# Nanobody variants against a FeeM catalytic core protein

The target was an N-acyl amino acid synthase FeeM catalytic core domain-containing protein.

Target sequence: MIPSFKESRRTPLNPFGGPPLELNSDFGELEGEALGLVERRYADRGLAVARERFSSRNEAGDVVCTARDGEKIVGTLTVRFDGADGLKADLLFAAELAEWRSTGVTLCEFGSLAVDKHSHDPRRVLAQVFHLGYLHAHRRARCERLIIEVNPRHVAFYRRWLGLLPYTTARHNPRVNAPAVLMSVDFATVREQIALWGGRPELLVSARSLYPLAWDEATEAAMLAKIA

Starting nanobody (numbered sequentially along the chain): EVQVVESGGGLVQPGGSLRLSCAASGFTDDMTIFAIAWYRQAPGNQHERVAIITSRGVAYYRDSVKGRFTISRDNAKNTGYLQMNSLKSEDTAVYYCATSVRAKDNPGLTKQYWGQGTQVTVSS

In silico complex, binder last:
């Protein structure tokens, strides 16, 4: 399940960026400060937290993406690649995932997404950590379809701002005692949106998405070379 | 008024066989069953997925039943089957069929319908 962020009254930041974010990624466990952020976001929403979802459950091939503002982690995202152990969404949505797999579509799951709502620009944090996850999932690993579990109250946000579509009605997740909806988008669509809008924060309103806050082409190329 | 009805459960000795059926009905013309799955639950345990078969006929199995169980489907009858061979005492559970459907003209609306369950008991 992916936490959302609640829009609040904000002071506009410099449209070409606030303080620089440092984006990093590494294989391994969701742990330490990044895990702490995820736990706080789930607790803030009053959801039961299944500790197993956020502990040392990452496979060797999972990638933890983080965004730092100075010394503080303000965003995180875990990229899980489909394989013999499957995806976490298989618990509730095995039929939908099996159907895509049977057509030959390669899947990648984003999970443990958290953004510190007190950061300078939480929407930019979300856009950039999502862009980094996309680089790992699609540009490096060539996965074709993104899988995310989302609480129903946040479906409209992910649909509106990132272009994900709901593929199920809500199903109860007994580990967190909360409903979940399967959301998905093909990565080719994400690639098109990033190419069209990325690095154009002045177009945020007219694009009706967060993609203007993603990286421009030059920054994307540098990040892609860095994670190579 | 979609209905899913399991049948074929019963009492069997270890090493025996059973064939479960999952009959699904009540769908409108704009619905497609894209997957049929069997789950099981022993007392005190969580549901576990046993097998799933997709619209393309591709089957996936829990490791503990691979080679012993075979899932199949008859799309013309909207019916799924689970052939269970070489049954073991740990296969004792209530078996549930779940059918997963989507609207032909609305890709964001899949729904899942469950049967009432059928008891399988494997004992000497």
């Amino acid at each position: 399940m992916i936490p959302s962020f609640k829009e609040s009254r904000r002071t506009p930041l410099n449209p070409f960026g606030g303080p620089p974010l440092e984006l990093n990624s590494d294989f391994g466990e969701l742990e330490g400060e990044a895990l702490g952020l995820v736990e706080r976001r789930y607790a803030d929403r009053g959801l039961a937290v299944a500790r197993e979802r956020f502990s040392s459950r990452n496979e060797a091939g999972d990638v933890v993406c983080t965004a730092r503002d100075g010394e503080k982690i303000v965003g995180t995202l875990t990229v899980r690649f489909d394989g013999a152990d499957g995806l976490k969404a298989d618990l509730l949505f095995a039929a939908e995932l099996a159907e895509w797999r049977s057509t030959g579509v390669t899947l990648c799951e984003f999970g443990s997404l958290a953004v510190d709502k007190h950061s300078h620009d939480p929407r930019r944090v979300l856009a950039q950590v999502f862009h980094l996850g996309y680089l790992h999932a699609h540009r490096r690993a060539r996965c074709e379809r993104l899988i995310i579990e989302v609480n129903p109250r946040h479906v409209a946000f992910y649909r509106r701002w990132l272009g994900l579509l709901p593929y199920t009605t809500a199903r109860h997740n007994p580990r967190v005692n909360a409903p979940a909806v399967l959301m998905s988008v093909d990565f080719a669509t994400v690639r098109e949106q990033i190419a069209l809008w990325g690095g154009r924060p002045e177009l945020l309103v007219s694009a009706r998405s967060l993609y203007p806050l993603a990286w421009d082409e030059a920054t994307e190329a540098a990040m892609l070379a860095k994670i190579a | 008024e979609v209905q899913v009805v399991e049948s074929g459960g019963g009492l069997v000795q270890p090493g025996g066989s059973l064939r479960l059926s999952c009959a699904a009905s009540g769908f409108t013309d704009d619905m497609t069953i894209f997957a049929i799955a069997w789950y099981r639950q022993a007392p005190g345990n969580q549901h576990e997925r046993v097998a799933i078969i997709t619209s393309r006929g591709v089957a996936y199995y829990r490791d503990s039943v691979k080679g012993r169980f075979t899932i199949s489907r008859d799309n013309a009858k909207n019916t799924g089957y689970l052939q269970m061979n070489s049954l073991k005492s740990e296969d004792t559970a209530v078996y549930y069929c779940a059918t997963s459907v989507r609207a032909k003209d609305n890709p964001g609306l899949t729904k899942q319908y469950w049967g009432q369950g059928t008891q399988v008991t494997v004992s000497s």

All structures and binding effects described here were predicted by computation, not measured.

## CDR3 and the target surface

The first step combined three CDR3 mutations, N106E, G108P and Q112S. N106 had no lasting contact, G108 grazed target P166 and Y167, and Q112 rested against target strand residue R171. The variant ranked lower than the start, which remained the parent sequence. It could not be placed reliably on the target. Shortening Q112 may have cost the R171 contact, but the other mutations could equally have been responsible.

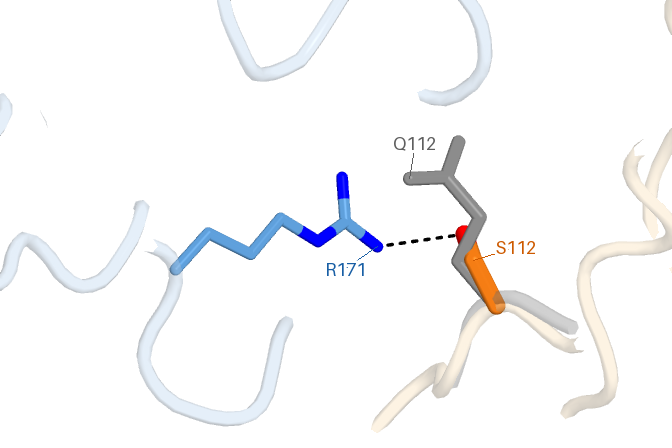
Q112S near target R171, with the old side chain gray, the new one orange and target residues blue. Here and below, any dashes link polar atoms that lie close in one sampled model; the text follows the consensus of the predictions, so the two can differ.

Next came S100V, at a CDR3 serine that only brushed target helix residue A95. The calculation strongly favored it, and the variant became the parent sequence. Valine packed against A95, probably because its branched, nonpolar side chain suited the alanine methyl group better than a hydroxyl did. Binder Y60 also gained a hydrogen bond to the backbone of target S102, and binder L109 settled against target P166. In exchange, binder F34 and A35 eased away from A95, and binder T54 from S102.

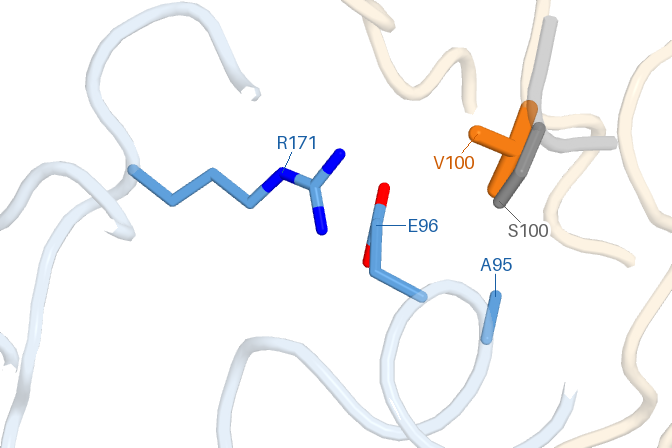
S100V with target A95, E96 and R171.

## Contacts along the target's helix and loop

The third step introduced S55N, G108F and T110Y. In CDR2, S55 hydrogen-bonded to target helix residue E99 through both side chain and backbone. In CDR3, G108 skimmed target loop residue Y167. T110 bonded through its hydroxyl to target E96 and the Y167 backbone, while pairing its own backbone with target Y167 and T169. This combination was far inferior by the score and was dropped. No dependable binding geometry emerged, though two new aromatic rings might have crowded the paired backbones.

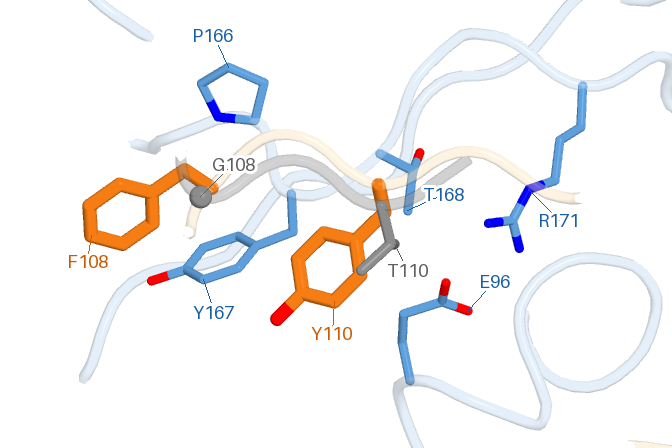
T110Y and G108F laid onto the parent's pose, with target E96, P166, Y167, T168 and R171.

F34P and T110A followed, replacing a CDR1 ring that lay against target E96 and E99 and the threonine that linked the target's helix and loop. The pair ranked far below the parent sequence, without a credible pose. Alanine lacks threonine's hydroxyl, and proline removes the aromatic surface while constraining the backbone, so either could have contributed.

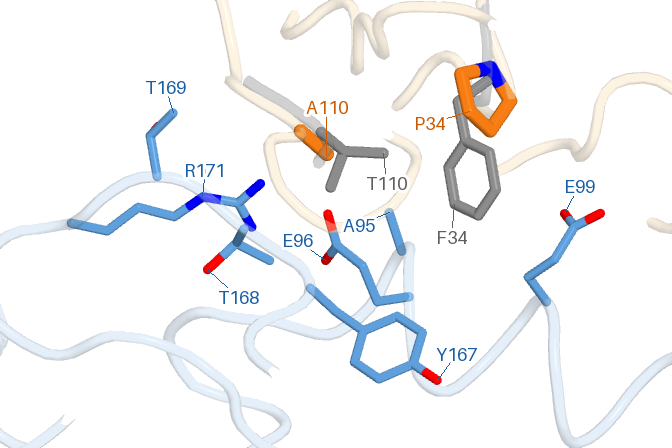
T110A and F34P on the parent's pose, with target A95, E96, E99, Y167, T168, T169 and R171.

The fifth step made T54R, V100L and T110P. T54 in CDR2 contacted target A98 and E99, V100 sat against target A95, and T110 held its hydrogen-bond network. The set was computed to be highly unfavorable and was discarded, its placement unresolved. Proline has neither a hydroxyl nor a backbone NH to offer that network, and the larger residues at 54 and 100 may also have fitted poorly.

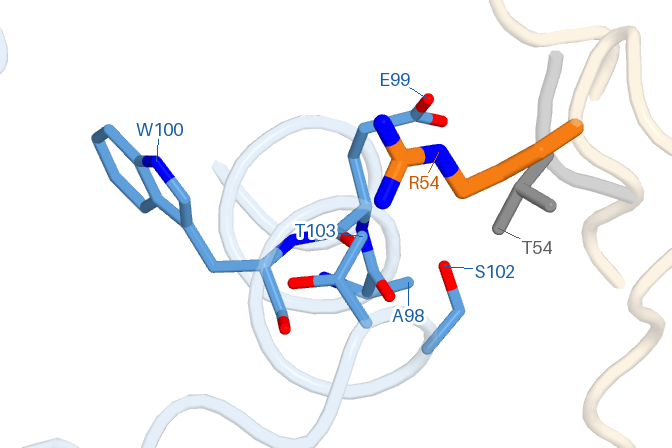
T54R on the parent's pose, with target A98, E99, W100, S102 and T103.

F34R, R56H and L109I then altered all three CDRs. F34 had lain against target E96 and E99, R56 against target T103, and L109 along target P166, Y167 and T168. Together they were predicted to be very harmful, so the parent sequence stayed. The model found no convincing complex. Arginine might seem a natural partner for two glutamates, but lost ring packing, or isoleucine's different branching beside the target loop, may have outweighed any attraction.

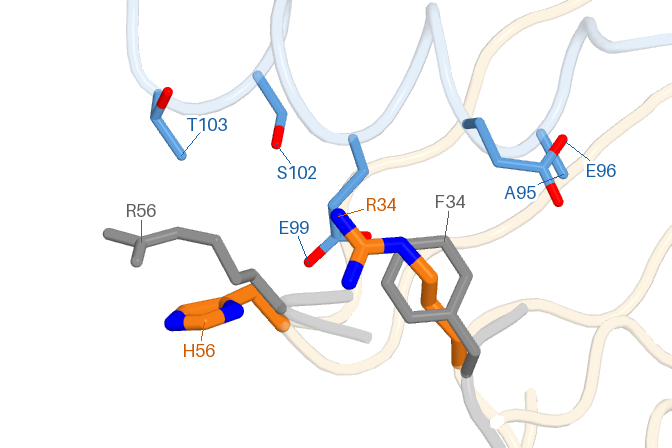
F34R and R56H on the parent's pose, with target A95, E96, E99, S102 and T103.

## CDR1 and the length of CDR3

The seventh step brought together F34L, D105S and K111D. F34 contacted target E96 and E99, while in CDR3, D105 had no regular partner and K111 leaned on target T169. Superior by the score, this variant became the parent sequence. L34 kept only the E99 contact, and S105 remained free. D111 added a hydrogen bond to T169 while still packing there, and binder T110 gained another backbone bond to the same residue. A short hydrogen-bond acceptor at 111 plausibly secured the loop pairing, although no mutation was isolated.

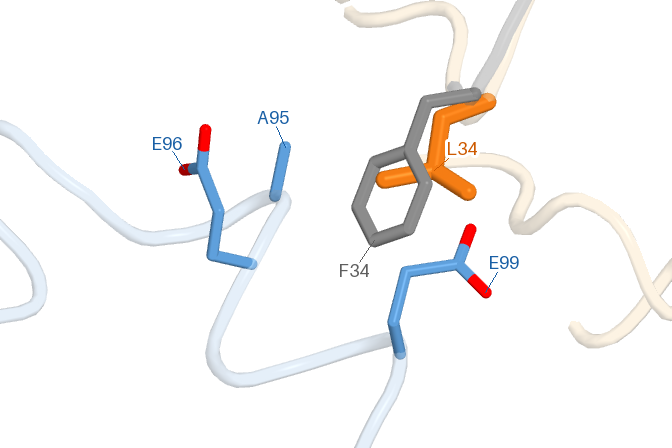
F34L with target A95, E96 and E99.

A35Y, S55N and T110H were tried next. A35 in CDR1 touched target A95, S55 bonded to target E99, and T110 now bonded to target R171 as well as E96, Y167 and T169. The calculation heavily disfavored the trio, which was set aside with no trustworthy pose. Rings at 35 and 110 may have been too bulky, and asparagine may have disturbed the bonds to E99.

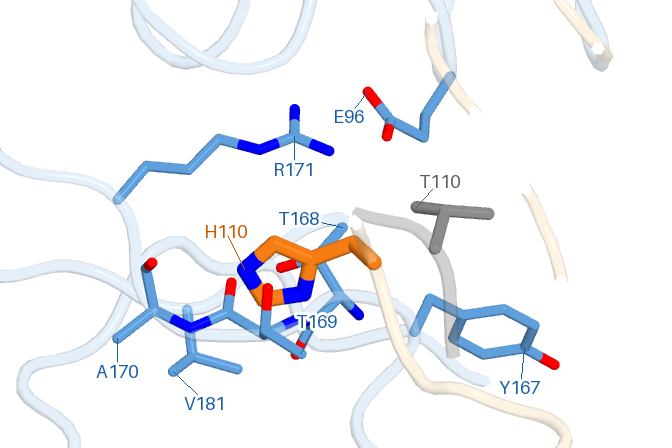
T110H on the parent's pose, with target E96, Y167, T168, T169, A170, R171 and V181.

The ninth step, A103Y, changed a CDR3 alanine that had no persistent target contact. It ranked far lower than the parent sequence and could not be positioned with confidence. The contacts did not explain this result, though tyrosine might have altered the shape of CDR3.

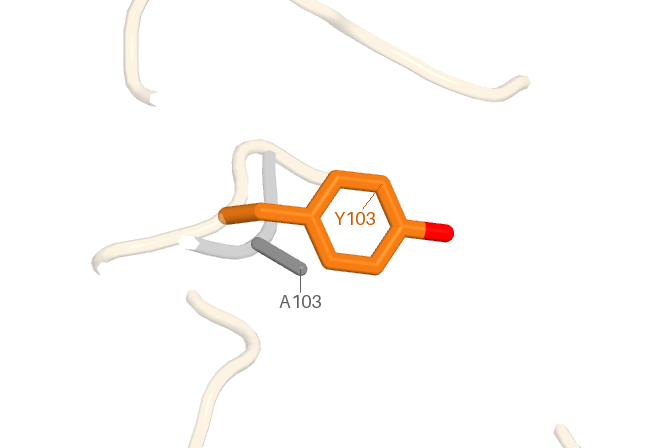
A103Y, with no target residue close enough to be drawn.

D111L replaced the aspartate that packed against and hydrogen-bonded to target T169. This mutation was computed to be strongly unfavorable and was not kept. Leucine still touched T169 but could not make the side-chain bond, and neighboring binder T110 lost its backbone bonds to T169. Packing alone apparently could not replace the polar contact that helped align this stretch of CDR3.

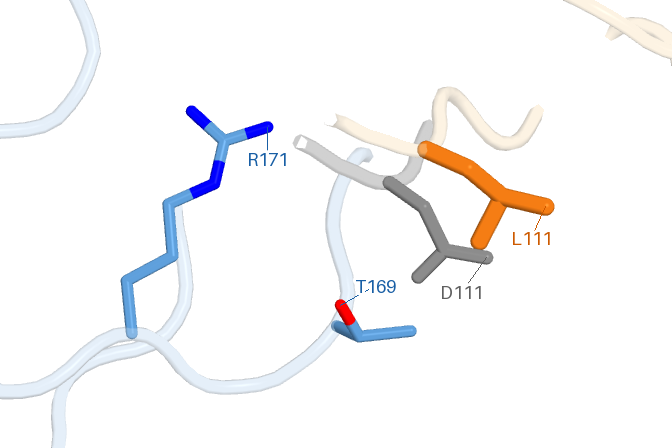
D111L with target T169 and R171.

## Around target E99

The eleventh step tested R56H alone, at a CDR2 arginine then resting on target S102. It was predicted to be harmless, ranking about level with the parent sequence, which was retained. Histidine made only glancing contact with target E99, S102 and T103, suggesting that the arginine's packing contributed little.

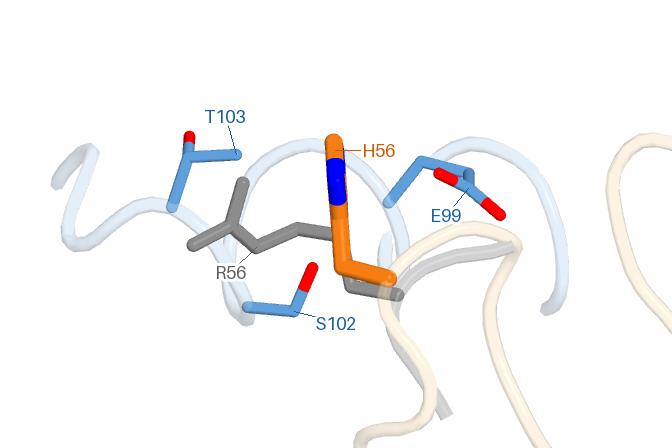
R56H with target E99, S102 and T103.

L34Y exchanged the CDR1 leucine lying against target E99 for tyrosine. The result was inferior by the score, leaving the parent sequence in place. Tyrosine reached both target E96 and E99, so lost packing was not the explanation. Its hydroxyl may have been awkward to accommodate there.

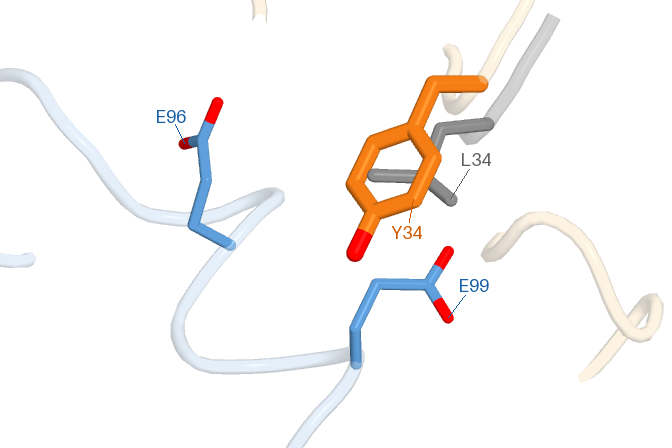
L34Y with target E96 and E99.

With S55Y, the serine whose hydroxyl and backbone both bonded to target E99 became aromatic. The variant ranked far below the parent sequence, and its binding mode was uncertain. Tyrosine carries its hydroxyl much farther from the backbone and probably could not reproduce serine's compact hold on the carboxylate.

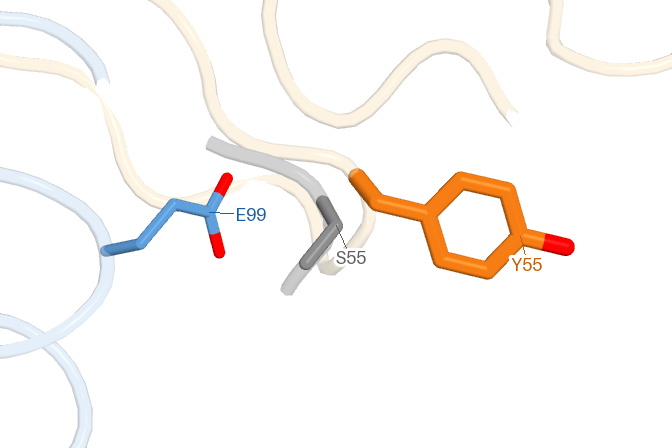
S55Y on the parent's pose, with target E99.

## Across the three CDRs

The fourteenth step paired L34F with N106P. L34 contacted target E99, and N106 in CDR3 lightly touched target T169. The pair was predicted to be helpful and entered the parent sequence. The restored phenylalanine covered target E96 and E99, P106 made no steady contact, and binder Y60 gained packing against target S102. A ring without a hydroxyl may have suited position 34, and proline may have stiffened CDR3, but their shares could not be separated.

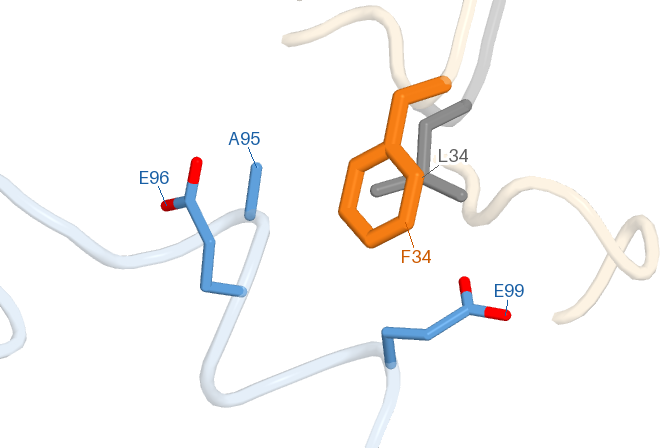
L34F with target A95, E96 and E99.

Another step combined I52L, T110I and D111S. I52 in CDR2 nestled against target A94, A95 and A98, T110 bonded to target E96, Y167 and T169, and D111 also bonded to T169. The calculation strongly disfavored the variant, which yielded no reliable complex and was dropped. Isoleucine keeps threonine's branching but not its hydroxyl, a plausible cost, although the other mutations also altered contacting residues.

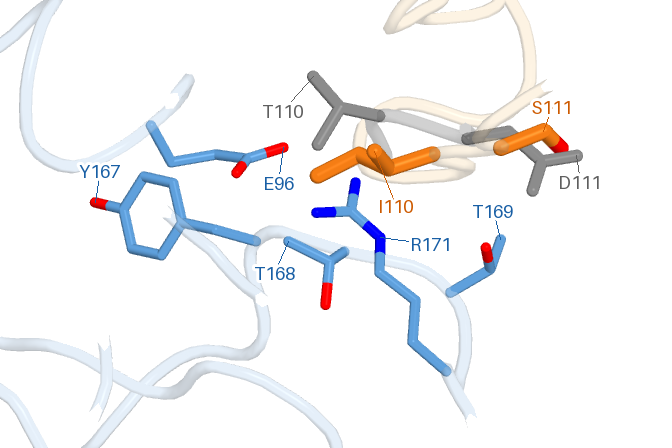
T110I and D111S on the parent's pose, with target E96, Y167, T168, T169 and R171.

S55K put a positive charge in place of the serine hydrogen-bonded to target E99. It ranked lower than the parent sequence. Lysine lay against E99 without those hydrogen bonds or a salt bridge, and binder Y60 lost its packing on target S102. Hydrogen-bond geometry seemed to matter more here than opposite charge.

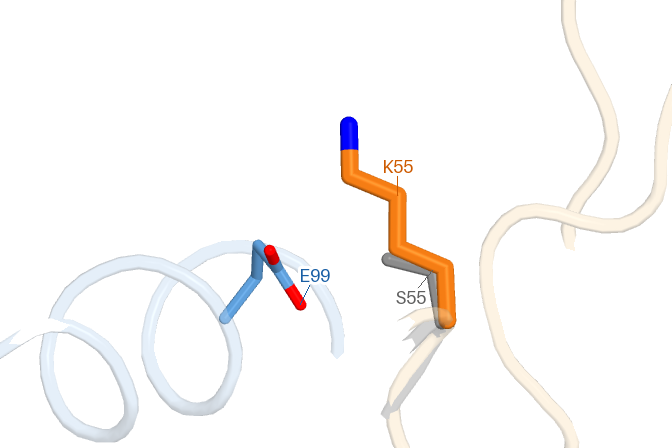
S55K with target E99.

## The whole interface

The best design came from the fourteenth step and carried S100V, D105S, N106P and K111D, with position 34 back at phenylalanine. It ranked far higher than the start, and its interface was predicted with confidence.

Final sequence: EVQVVESGGGLVQPGGSLRLSCAASGFTDDMTIFAIAWYRQAPGNQHERVAIITSRGVAYYRDSVKGRFTISRDNAKNTGYLQMNSLKSEDTAVYYCATVVRAKSPPGLTDQYWGQGTQVTVSS

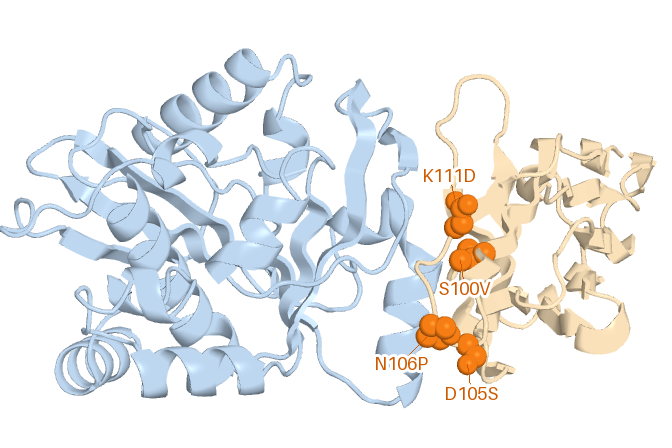
The final complex, with the target pale blue, the binder pale orange and side chains that differ from the start as orange spheres.

Along the target helix, the predictions favored compact nonpolar side chains: binder A35, I52 and V100 covered the patch formed by target A94, A95 and A98, with valine at 100 supported by a single mutation. Target E99 was best served by a small hydrogen-bonding serine at binder position 55, with phenylalanine or leucine at 34. Binder R49 and Y60, never varied, added hydrogen bonds to the backbones of target D90 and S102, respectively.

Along the target loop from P166 to T169, the favored designs packed with binder L109, bridged to the helix with T110 and accepted a hydrogen bond with D111, while Q112 lay against target R171. Every variant replacing T110 ranked far lower, though each also carried other mutations. The predictions argued against tyrosine at binder positions 34, 55 and 103, lysine at 55 and leucine at 111, and generally against trading short, well-placed hydrogen-bonding side chains for bulk.